# A helical minibinder for a nuclear transport factor 2 family protein

The target is a nuclear transport factor 2 family protein from an Acidobacteriota bacterium, and the sequence shown may be one domain of it. Its binding site spans two helical stretches and the edge of a strand. The binder has 69 residues. All structures here are computed, and each outcome reflects a prediction about the interface rather than a measured affinity.

Target: MNEQKNTETARRAYDLFKAGDIESLMGLYTDDASWESPKTENVAHSGKRKGKQQMLEFMSLVGEHSENIHFEPRETIAQGNKVVVLGDYRWRIPATGKEYESDFVHVCTFNDDGKITSFKEYLDTAAARDAYTASAQAA

Starting binder: MFFFFFDDDDENKLRNIVRNLRILEYYRKYYLENPEDADPEQLIAIARKIPILKRVRPKLERKLARRRR

Predicted complex (target, then binder):
């Protein structure tokens, strides 16, 4: 298990995500990898997803419901088979006209082949929920 | 160093449209290659969204180009 190589993979994943190169991004993950964001009211992409099809759905929902303003993976910490990425991002929610900004933590777990087997996000869910909530939301 | 506040909104929109088109086109390809996984409602939604984004993209590109003249 190579902490430096896993860190490089995790950093490459952000470049691919920003570019929309979803095919290459999915290639960094195992076929049955888990992908989790905290379940948050009115945030359609939130919750736990498993496998390629559900990861594609996640990416599609993010693109449909939000506009990225910036996305900065600033710091990485690697130990054993895990890489933890600390950063921040800002999003605009077209349906509500609101924006939110949050620090995030991403925990990426790797197998011995250097593929990501799980991804878990932590963020300011109150900020996200407030941004996705309008007086007549989700109609 | 530099702040590009007026270009940020339109440039952000264009970057997000380009990114979303790449995602949706791959998602459509995925369903064509894996028809047993296809959800008819999702296929209809993808088919509807792609032409809209393809129509909006060149309008934003022209708008940004005019602002730089």
């Amino acid at each position: 298990m190579n902490e430096q190589k896993n860190t490089e993979t995790a950093r490459r994943a952000y470049d691919l995500f920003k570019a929309g190169d979803i095919e290459s991004l999915m290639g960094l993950y195992t076929d049955d990898a888990s992908w989790e964001s905290p379940k948050t009211e009115n945030v359609a992409h939130s919750g736990k997803r498993k496998g390629k099809q559900q990861m594609l759905e996640f990416m599609s929902l993010v693109g449909e419901h939000s506009e990225n303003i910036h996305f900065e993976p600033r710091e990485t910490i690697a130990q054993g088979n895990k890489v933890v990425v600390l950063g921040d991002y800002r999003w605009r929610i077209p349906a509500t006209g609101k924006e939110y900004e949050s620090d995030f933590v991403h925990v990426c777990t790797f197998n011995d082949d250097g593929k990501i087997t799980s991804f878990k996000e932590y963020l300011d869910t109150a900020a996200a929920r407030d941004a996705y909530t309008a007086s007549a939301q989700a109609a | 160093m530099f702040f590009f506040f007026f270009d940020d909104d339109d440039e952000n929109k264009l970057r997000n449209i380009v990114r979303n088109l790449r995602i949706l086109e791959y998602y459509r390809k995925y369903y064509l290659e894996n028809p047993e996984d296809a959800d008819p409602e999702q296929l209809i939604a993808i088919a509807r969204k792609i032409p809209i984004l393809k129509r909006v993209r060149p309008k934003l590109e022209r708008k940004l180009a005019r602002r730089r003249r």

The binder's first helix makes most of the contacts. At one end, its Asp9, Asn12 and Asn16 meet target Arg92 and the strand from Glu67 to Ile69. In the middle, binder Arg19, Asn20 and Arg22 form hydrogen bonds to the target's backbone. Farther along, binder Ile23, Tyr26, Tyr27 and Tyr30 cover a surface around target Leu56. Lys49, on the binder's second helix, pairs with target Glu64.

Edits always refer to binder residues. Each design is made from the running best, initially the starting binder, and compared with it.

## The Gly20 loop and the Leu56 surface

R22K leaves the ranking about where it was. Like the arginine, binder Lys22 lies against target Gly20 and donates a hydrogen bond to the backbone of Ala19. Both side chains are long and positive, which probably makes them interchangeable here. The starting binder remains the running best.

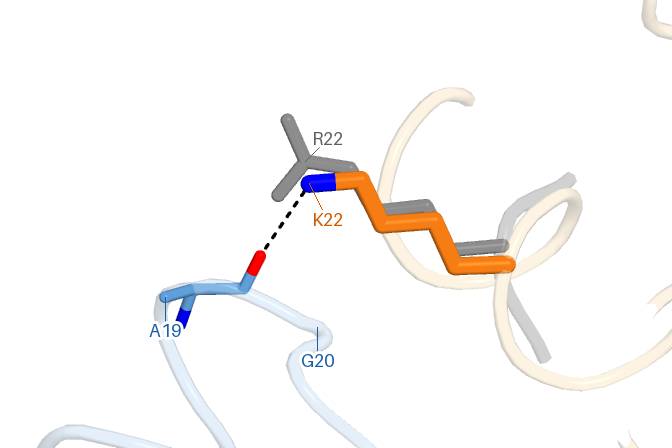
R22K beside target Ala19 and Gly20, with the old side chain in gray, the new one in orange and the target's residues in blue. Only one of the repeated predictions is pictured each time, with dashes for its possible hydrogen bonds; the text follows the consensus of the predictions, so the two can differ.

Y26K with Y27K brings a large predicted loss, and the model cannot place the binder reliably. Binder Tyr26 normally covers target Ile22, Glu23 and Leu56, while Tyr27 covers Leu56, Glu57 and Ser60. Lysines could in principle pair with the glutamates, but they lack broad faces to shield the nonpolar residues. That seems the likely cost, though it cannot be divided between the edits.

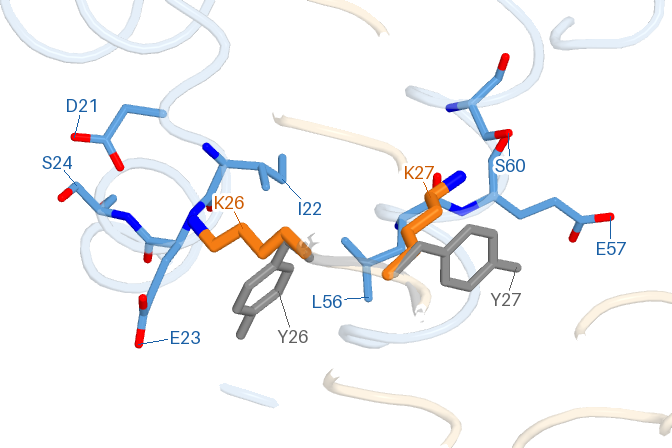
Y26K and Y27K, laid onto the earlier pose, near target Ile22, Glu23, Leu56, Glu57 and Ser60.

The design carrying N16Y and Y27Q is far less likely to bind, by the model. In the running best, binder Asn16 rests on target Glu67 and hydrogen-bonds to the backbone of Asn68. Tyrosine may be too bulky for that spot, while glutamine at 27 takes a ring away from target Leu56. With no dependable pose, either explanation remains open.

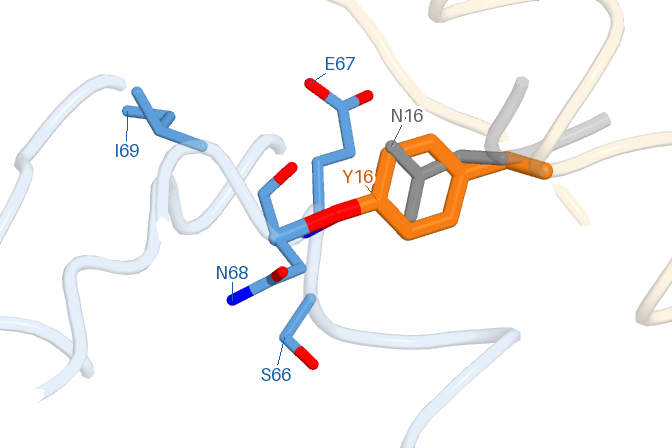
N16Y beside target Ser66, Glu67, Asn68 and Ile69.

Y27N with K49M also ranks far lower, and its placement is uncertain. The short asparagine is unlikely to span target Leu56, Glu57 and Ser60 as the tyrosine does. Methionine keeps much of lysine's length but cannot form its salt bridge with target Glu64. Either loss could contribute.

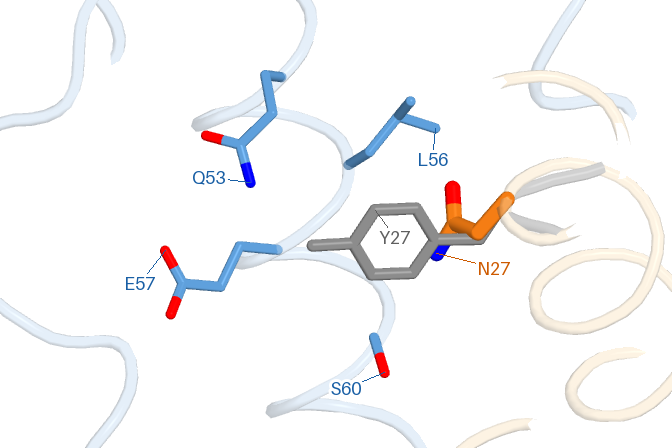
Y27N, laid onto the earlier pose, with target Gln53, Leu56, Glu57 and Ser60.

## The strand edge and the charged contacts

N16H alone is expected to hurt. Binder His16 still touches target Glu67, but it trades the hydrogen bond to the backbone of Asn68 for one to the backbone of Gly63, against which it also lies. A strand edge offers hydrogen-bonding groups in fixed directions, and the compact amide of asparagine apparently matches them better than a ring does.

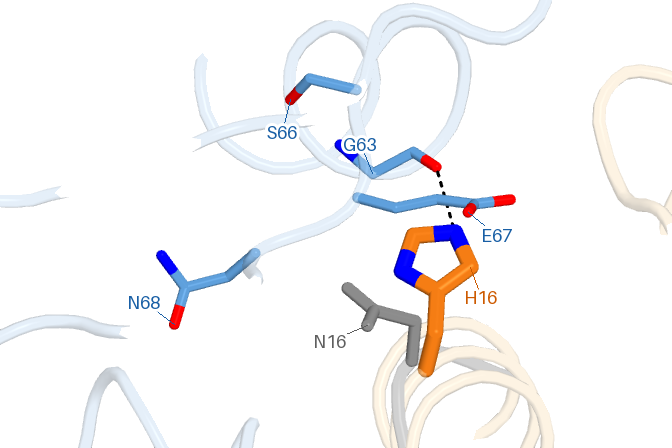
N16H among target Gly63, Ser66, Glu67 and Asn68.

R22E gives a much poorer predicted binder, with no trustworthy pose. A carboxylate cannot donate the hydrogen bond that binder Arg22 makes to the backbone of target Ala19. It also brings negative charge toward a stretch containing target Asp21 and Glu23, so repulsion is a plausible cause.

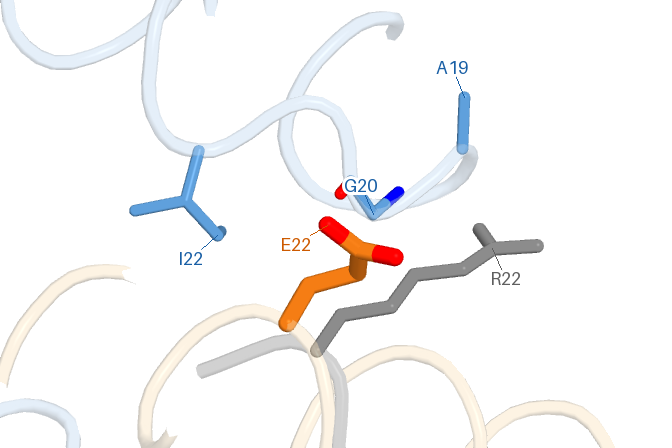
R22E near target Ala19, Gly20 and Ile22.

K49E produces a predicted loss. The salt bridge from binder Lys49 to target Glu64 gives way to two negative charges close together, which probably explains the result. Binder Arg19 also loses its hydrogen bond to the backbone of target Phe17, while binder Tyr31 gains contact with target Gln53. The starting binder is still the running best.

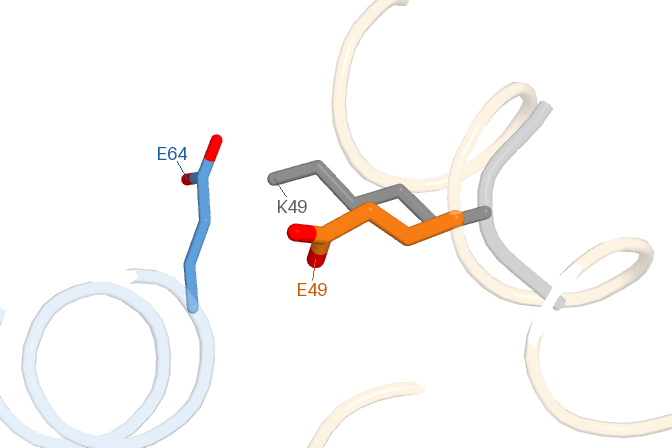
K49E next to target Glu64.

## The aromatic contacts and the N-terminal loop

Y27F is expected to help. Binder Phe27 covers the same target residues as the tyrosine: Leu56, Glu57 and Ser60. Only the hydroxyl is removed, and since it has no hydrogen bond to the target in the starting design, a plain nonpolar ring may be easier to bury. Nearby, binder Ile23 gains contact with target Ser60 and binder Tyr31 with target Gln53, although binder Arg19 gives up its backbone hydrogen bond. Y27F is carried forward in the new running best.

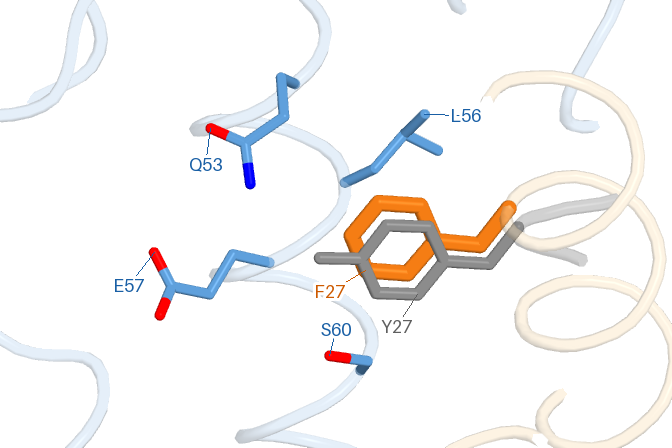
Y27F with target Gln53, Leu56, Glu57 and Ser60.

F3D makes no appreciable difference to the prediction. Position 3 lies in the binder's N-terminal loop, where neither residue keeps a steady contact with the target. That is presumably why so drastic a change in chemistry passes unnoticed. The edit is not kept.

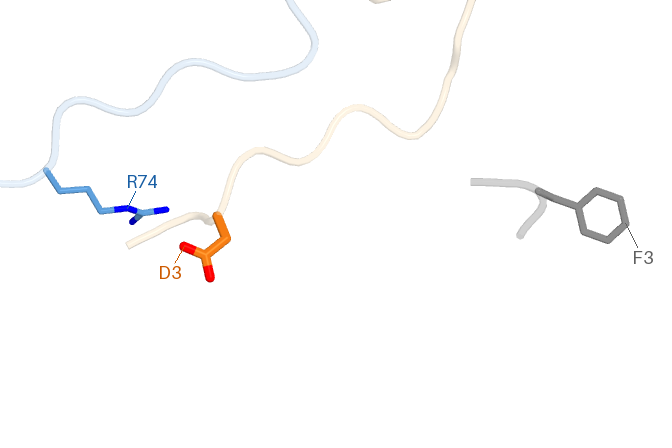
F3D and target Arg74, with the old binder laid onto the new pose.

## Along the first helix

With I23N, the design ranks far lower. Binder Ile23 sits against target Ile22, Met59 and Ser60, a largely nonpolar spot suited to a branched hydrocarbon. The asparagine still touches target Ile22, but leaves the other two and hydrogen-bonds to the backbone of target Gly20 and Ile22. The pose shifts: binder Asn16 leaves the strand edge, and binder Asp9 parts from target Arg92. Fresh contacts, including some from binder Phe4 and Phe5, do not make up for this, which suggests that the isoleucine holds the helix in register.

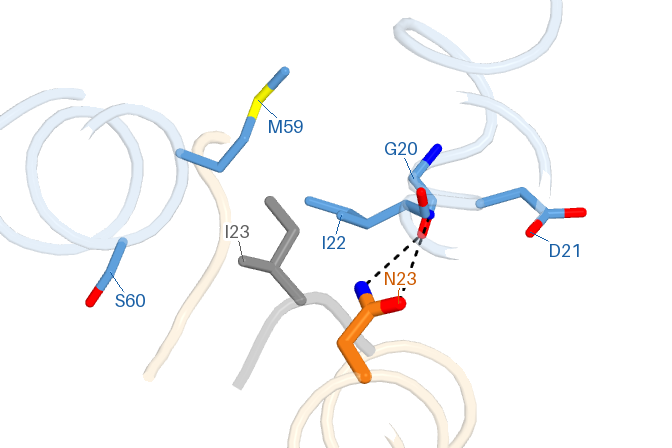
I23N among target Gly20, Asp21, Ile22, Met59 and Ser60.

N12H ranks level with the running best. Binder Asn12 only grazes target Asn68 and Ile69, whereas His12 rests on Ile69 and forms a hydrogen bond to Arg92. The added contacts bring no evident benefit, perhaps because they lie at the rim, where water competes for polar groups. Asn12 stays.

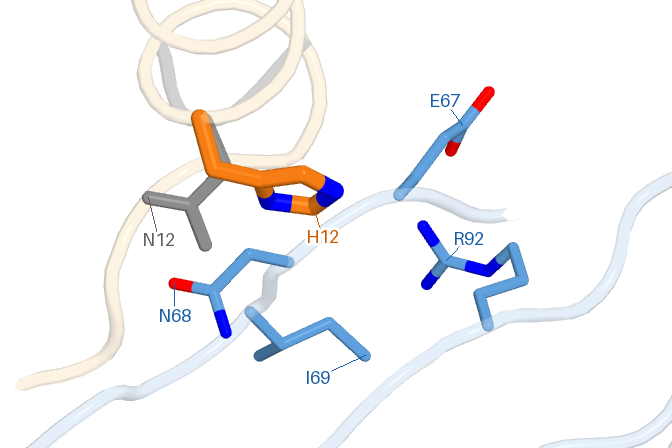
N12H near target Glu67, Asn68, Ile69 and Arg92.

N20R with F27Y is less likely to bind, by the model. Binder Asn20 fits against target Gly63 and hydrogen-bonds to its backbone. Arginine touches Gly63 and Glu64 but loses that bond, and the salt bridge between binder Asp9 and target Arg92 also disappears. The restored Tyr27 finds a hydrogen bond to target Gln53, and binder Arg19 regains its bond to target Phe17. Because tyrosine at 27 already ranks below phenylalanine, the loss cannot be assigned to N20R.

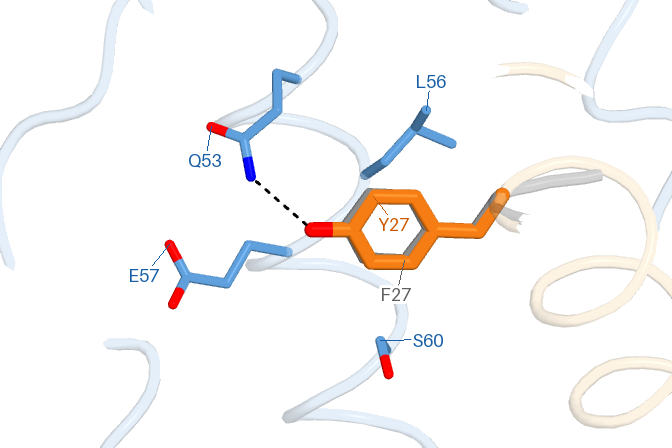
F27Y beside target Gln53, Leu56, Glu57 and Ser60.

R19Q with F27H yields neither a predicted gain nor a loss. Binder Gln19 hydrogen-bonds to the backbone of target Phe17, a residue the arginine simply leans on. Binder His27 keeps a ring against target Leu56, lets go of Glu57 and hydrogen-bonds to Ser60. Binder Arg15 also gains bonds to the backbone of target Asn68 and Ile69. The new polar contacts may offset the reduced packing, but neither edit is shown to be neutral alone, and neither is kept.

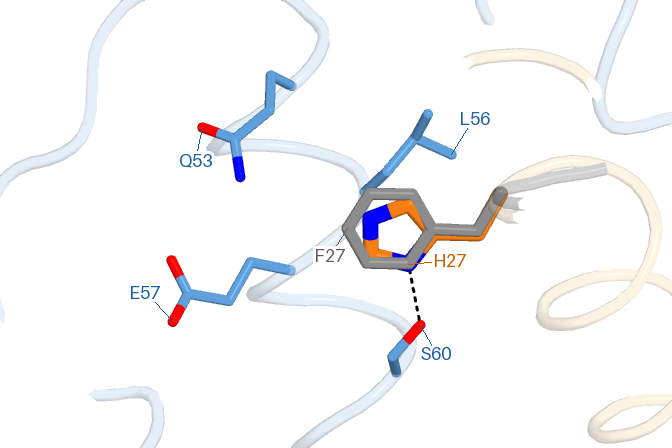
F27H with target Gln53, Leu56, Glu57 and Ser60.

## Opposite target Ala19 and Gly20

Combining R15K and R22M is expected to hurt badly, and no reliable pose emerges. Binder Arg15 only brushes target Ile69, and lysine preserves its charge. Methionine at 22 is the greater chemical change, placing a nonpolar chain where arginine bonds to the backbone of target Ala19. It is the likelier cause, but the pair does not establish that.

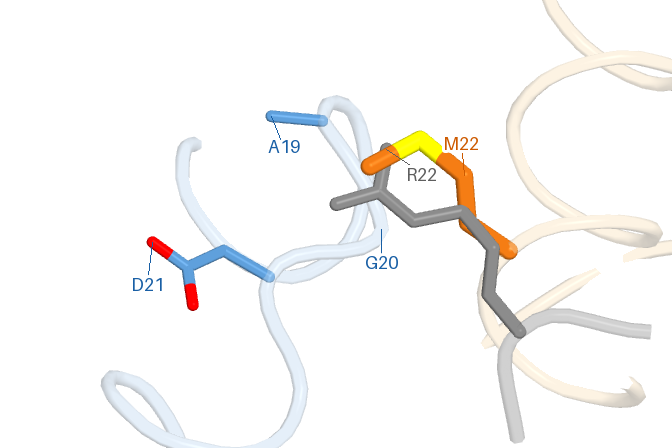
R22M near target Ala19, Gly20 and Asp21.

R22G ranks about the same as the running best. Binder Gly22 makes only glancing contact with target Gly20 and Ile22, and the hydrogen bond to Ala19 is gone. That bond therefore appears dispensable. The earlier losses involving position 22 may owe more to what is introduced than to what is removed. Arg22 is retained.

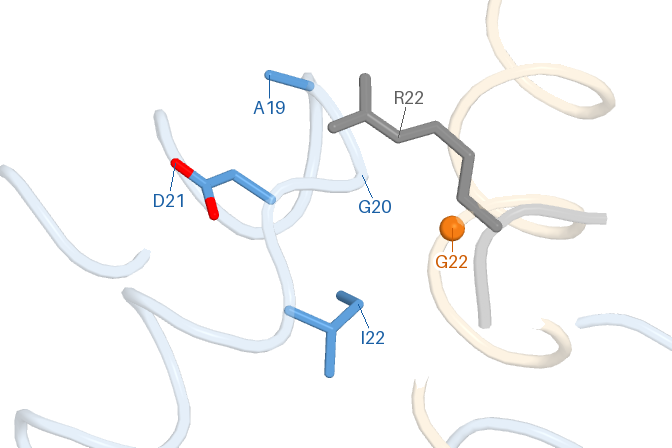
R22G beside target Ala19, Gly20, Asp21 and Ile22.

R22K with D37Q gives a better predicted binder. Binder Lys22 preserves the contacts with target Ala19 and Gly20, and loop position 37 scarcely reaches target Gln53 with either side chain. Binder Asp9 loses its salt bridge to target Arg92 and ends up near the like-charged Glu67, so the contacts do not explain the gain. R22K alone is neutral in the starting binder, which hints at a role for D37Q, perhaps by removing negative charge opposite an acidic surface. That edit is never tested alone, however. Both edits join Phe27 in the running best.

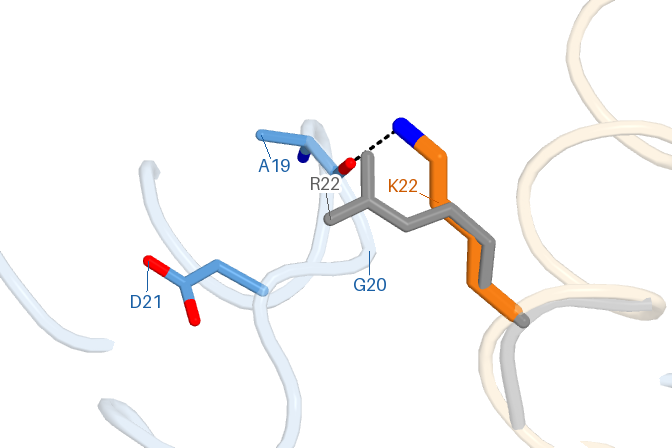
R22K with target Ala19, Gly20 and Asp21.

K13D with K22L brings a large predicted loss and leaves the binder's position unresolved. Binder Lys13 lies just within reach of target Glu67, which could repel an aspartate. Leucine at 22, like methionine, offers a nonpolar group to a polar stretch of target backbone. Both edits also reduce the binder's positive charge, and their effects cannot be separated.

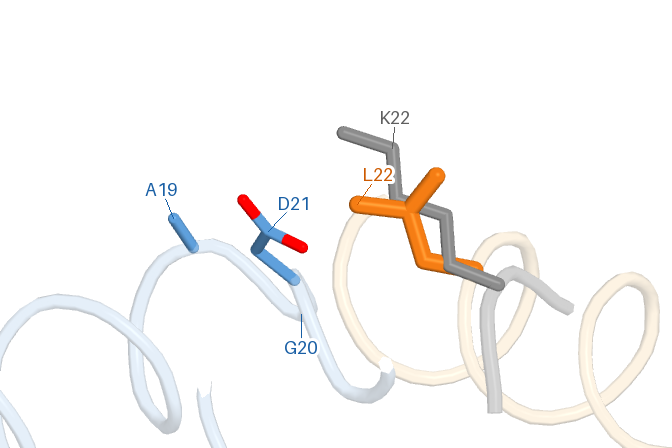
K22L near target Ala19, Gly20 and Asp21.

## The helix bearing target Gly63

N20E with F27Y is a far poorer predicted binder. Binder Glu20 stays against target Gly63, but its hydrogen bond moves to the backbone of Glu64, bringing a carboxylate beside an acidic residue. Binder Tyr27 keeps the phenylalanine's contacts, while binder Tyr30 loses touch with target Lys52. The drop is steeper than with N20R and the same reversion, which suggests that negative charge suits position 20 poorly, although the parent designs differ. Neither edit is kept.

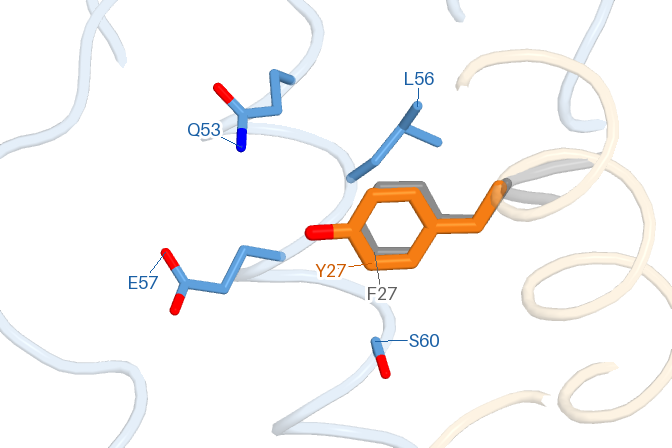
F27Y against target Gln53, Leu56, Glu57 and Ser60.

## What the target wants from a binder

The best design overall carries R22K, Y27F and D37Q. It ranks higher than the starting binder, and its interface is predicted with confidence.

Final binder: MFFFFFDDDDENKLRNIVRNLKILEYFRKYYLENPEQADPEQLIAIARKIPILKRVRPKLERKLARRRR

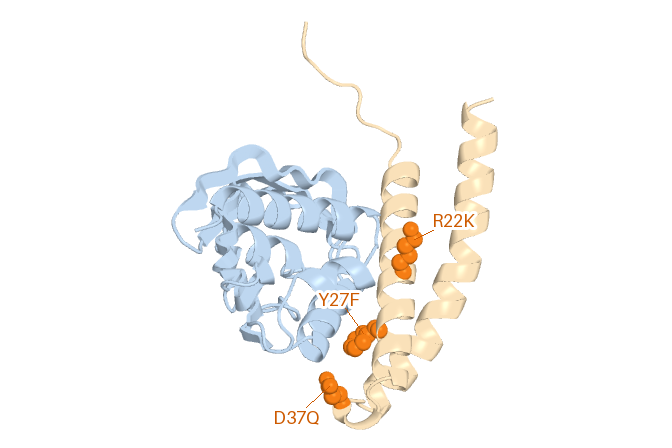
The whole final complex, with the target in pale blue, the binder in pale orange and the side chains that differ from the start as orange spheres.

The predictions favor a helix that covers target Ile22, Leu56 and Met59 with nonpolar and aromatic side chains. Binder Ile23 appears central, alongside the rings of Tyr26, Phe27 and Tyr30. At 27, phenylalanine is preferred to tyrosine, and histidine is tolerated together with R19Q. Every design lacking a ring there ranks far lower, though each carries a second edit.

Beside this core, the predictions favor compact amides at binder positions 16 and 20, where asparagines reach the backbone of target Asn68 and Gly63. The evidence is direct for 16 and comes only from paired edits for 20. Lysine at binder position 49 suits target Glu64. Position 22 accepts lysine, arginine or even glycine, while the changes tried at 3 and 12 matter little.

The clearest things to avoid, by the model, are asparagine in place of binder Ile23, a ring at 16, and glutamate at 22 or 49. Acidic residues at 13 and 20 and bulky nonpolar ones at 22 are also suspect. Across this largely acidic site, the predictions favor a well-covered nonpolar core with neutral or positive groups around it.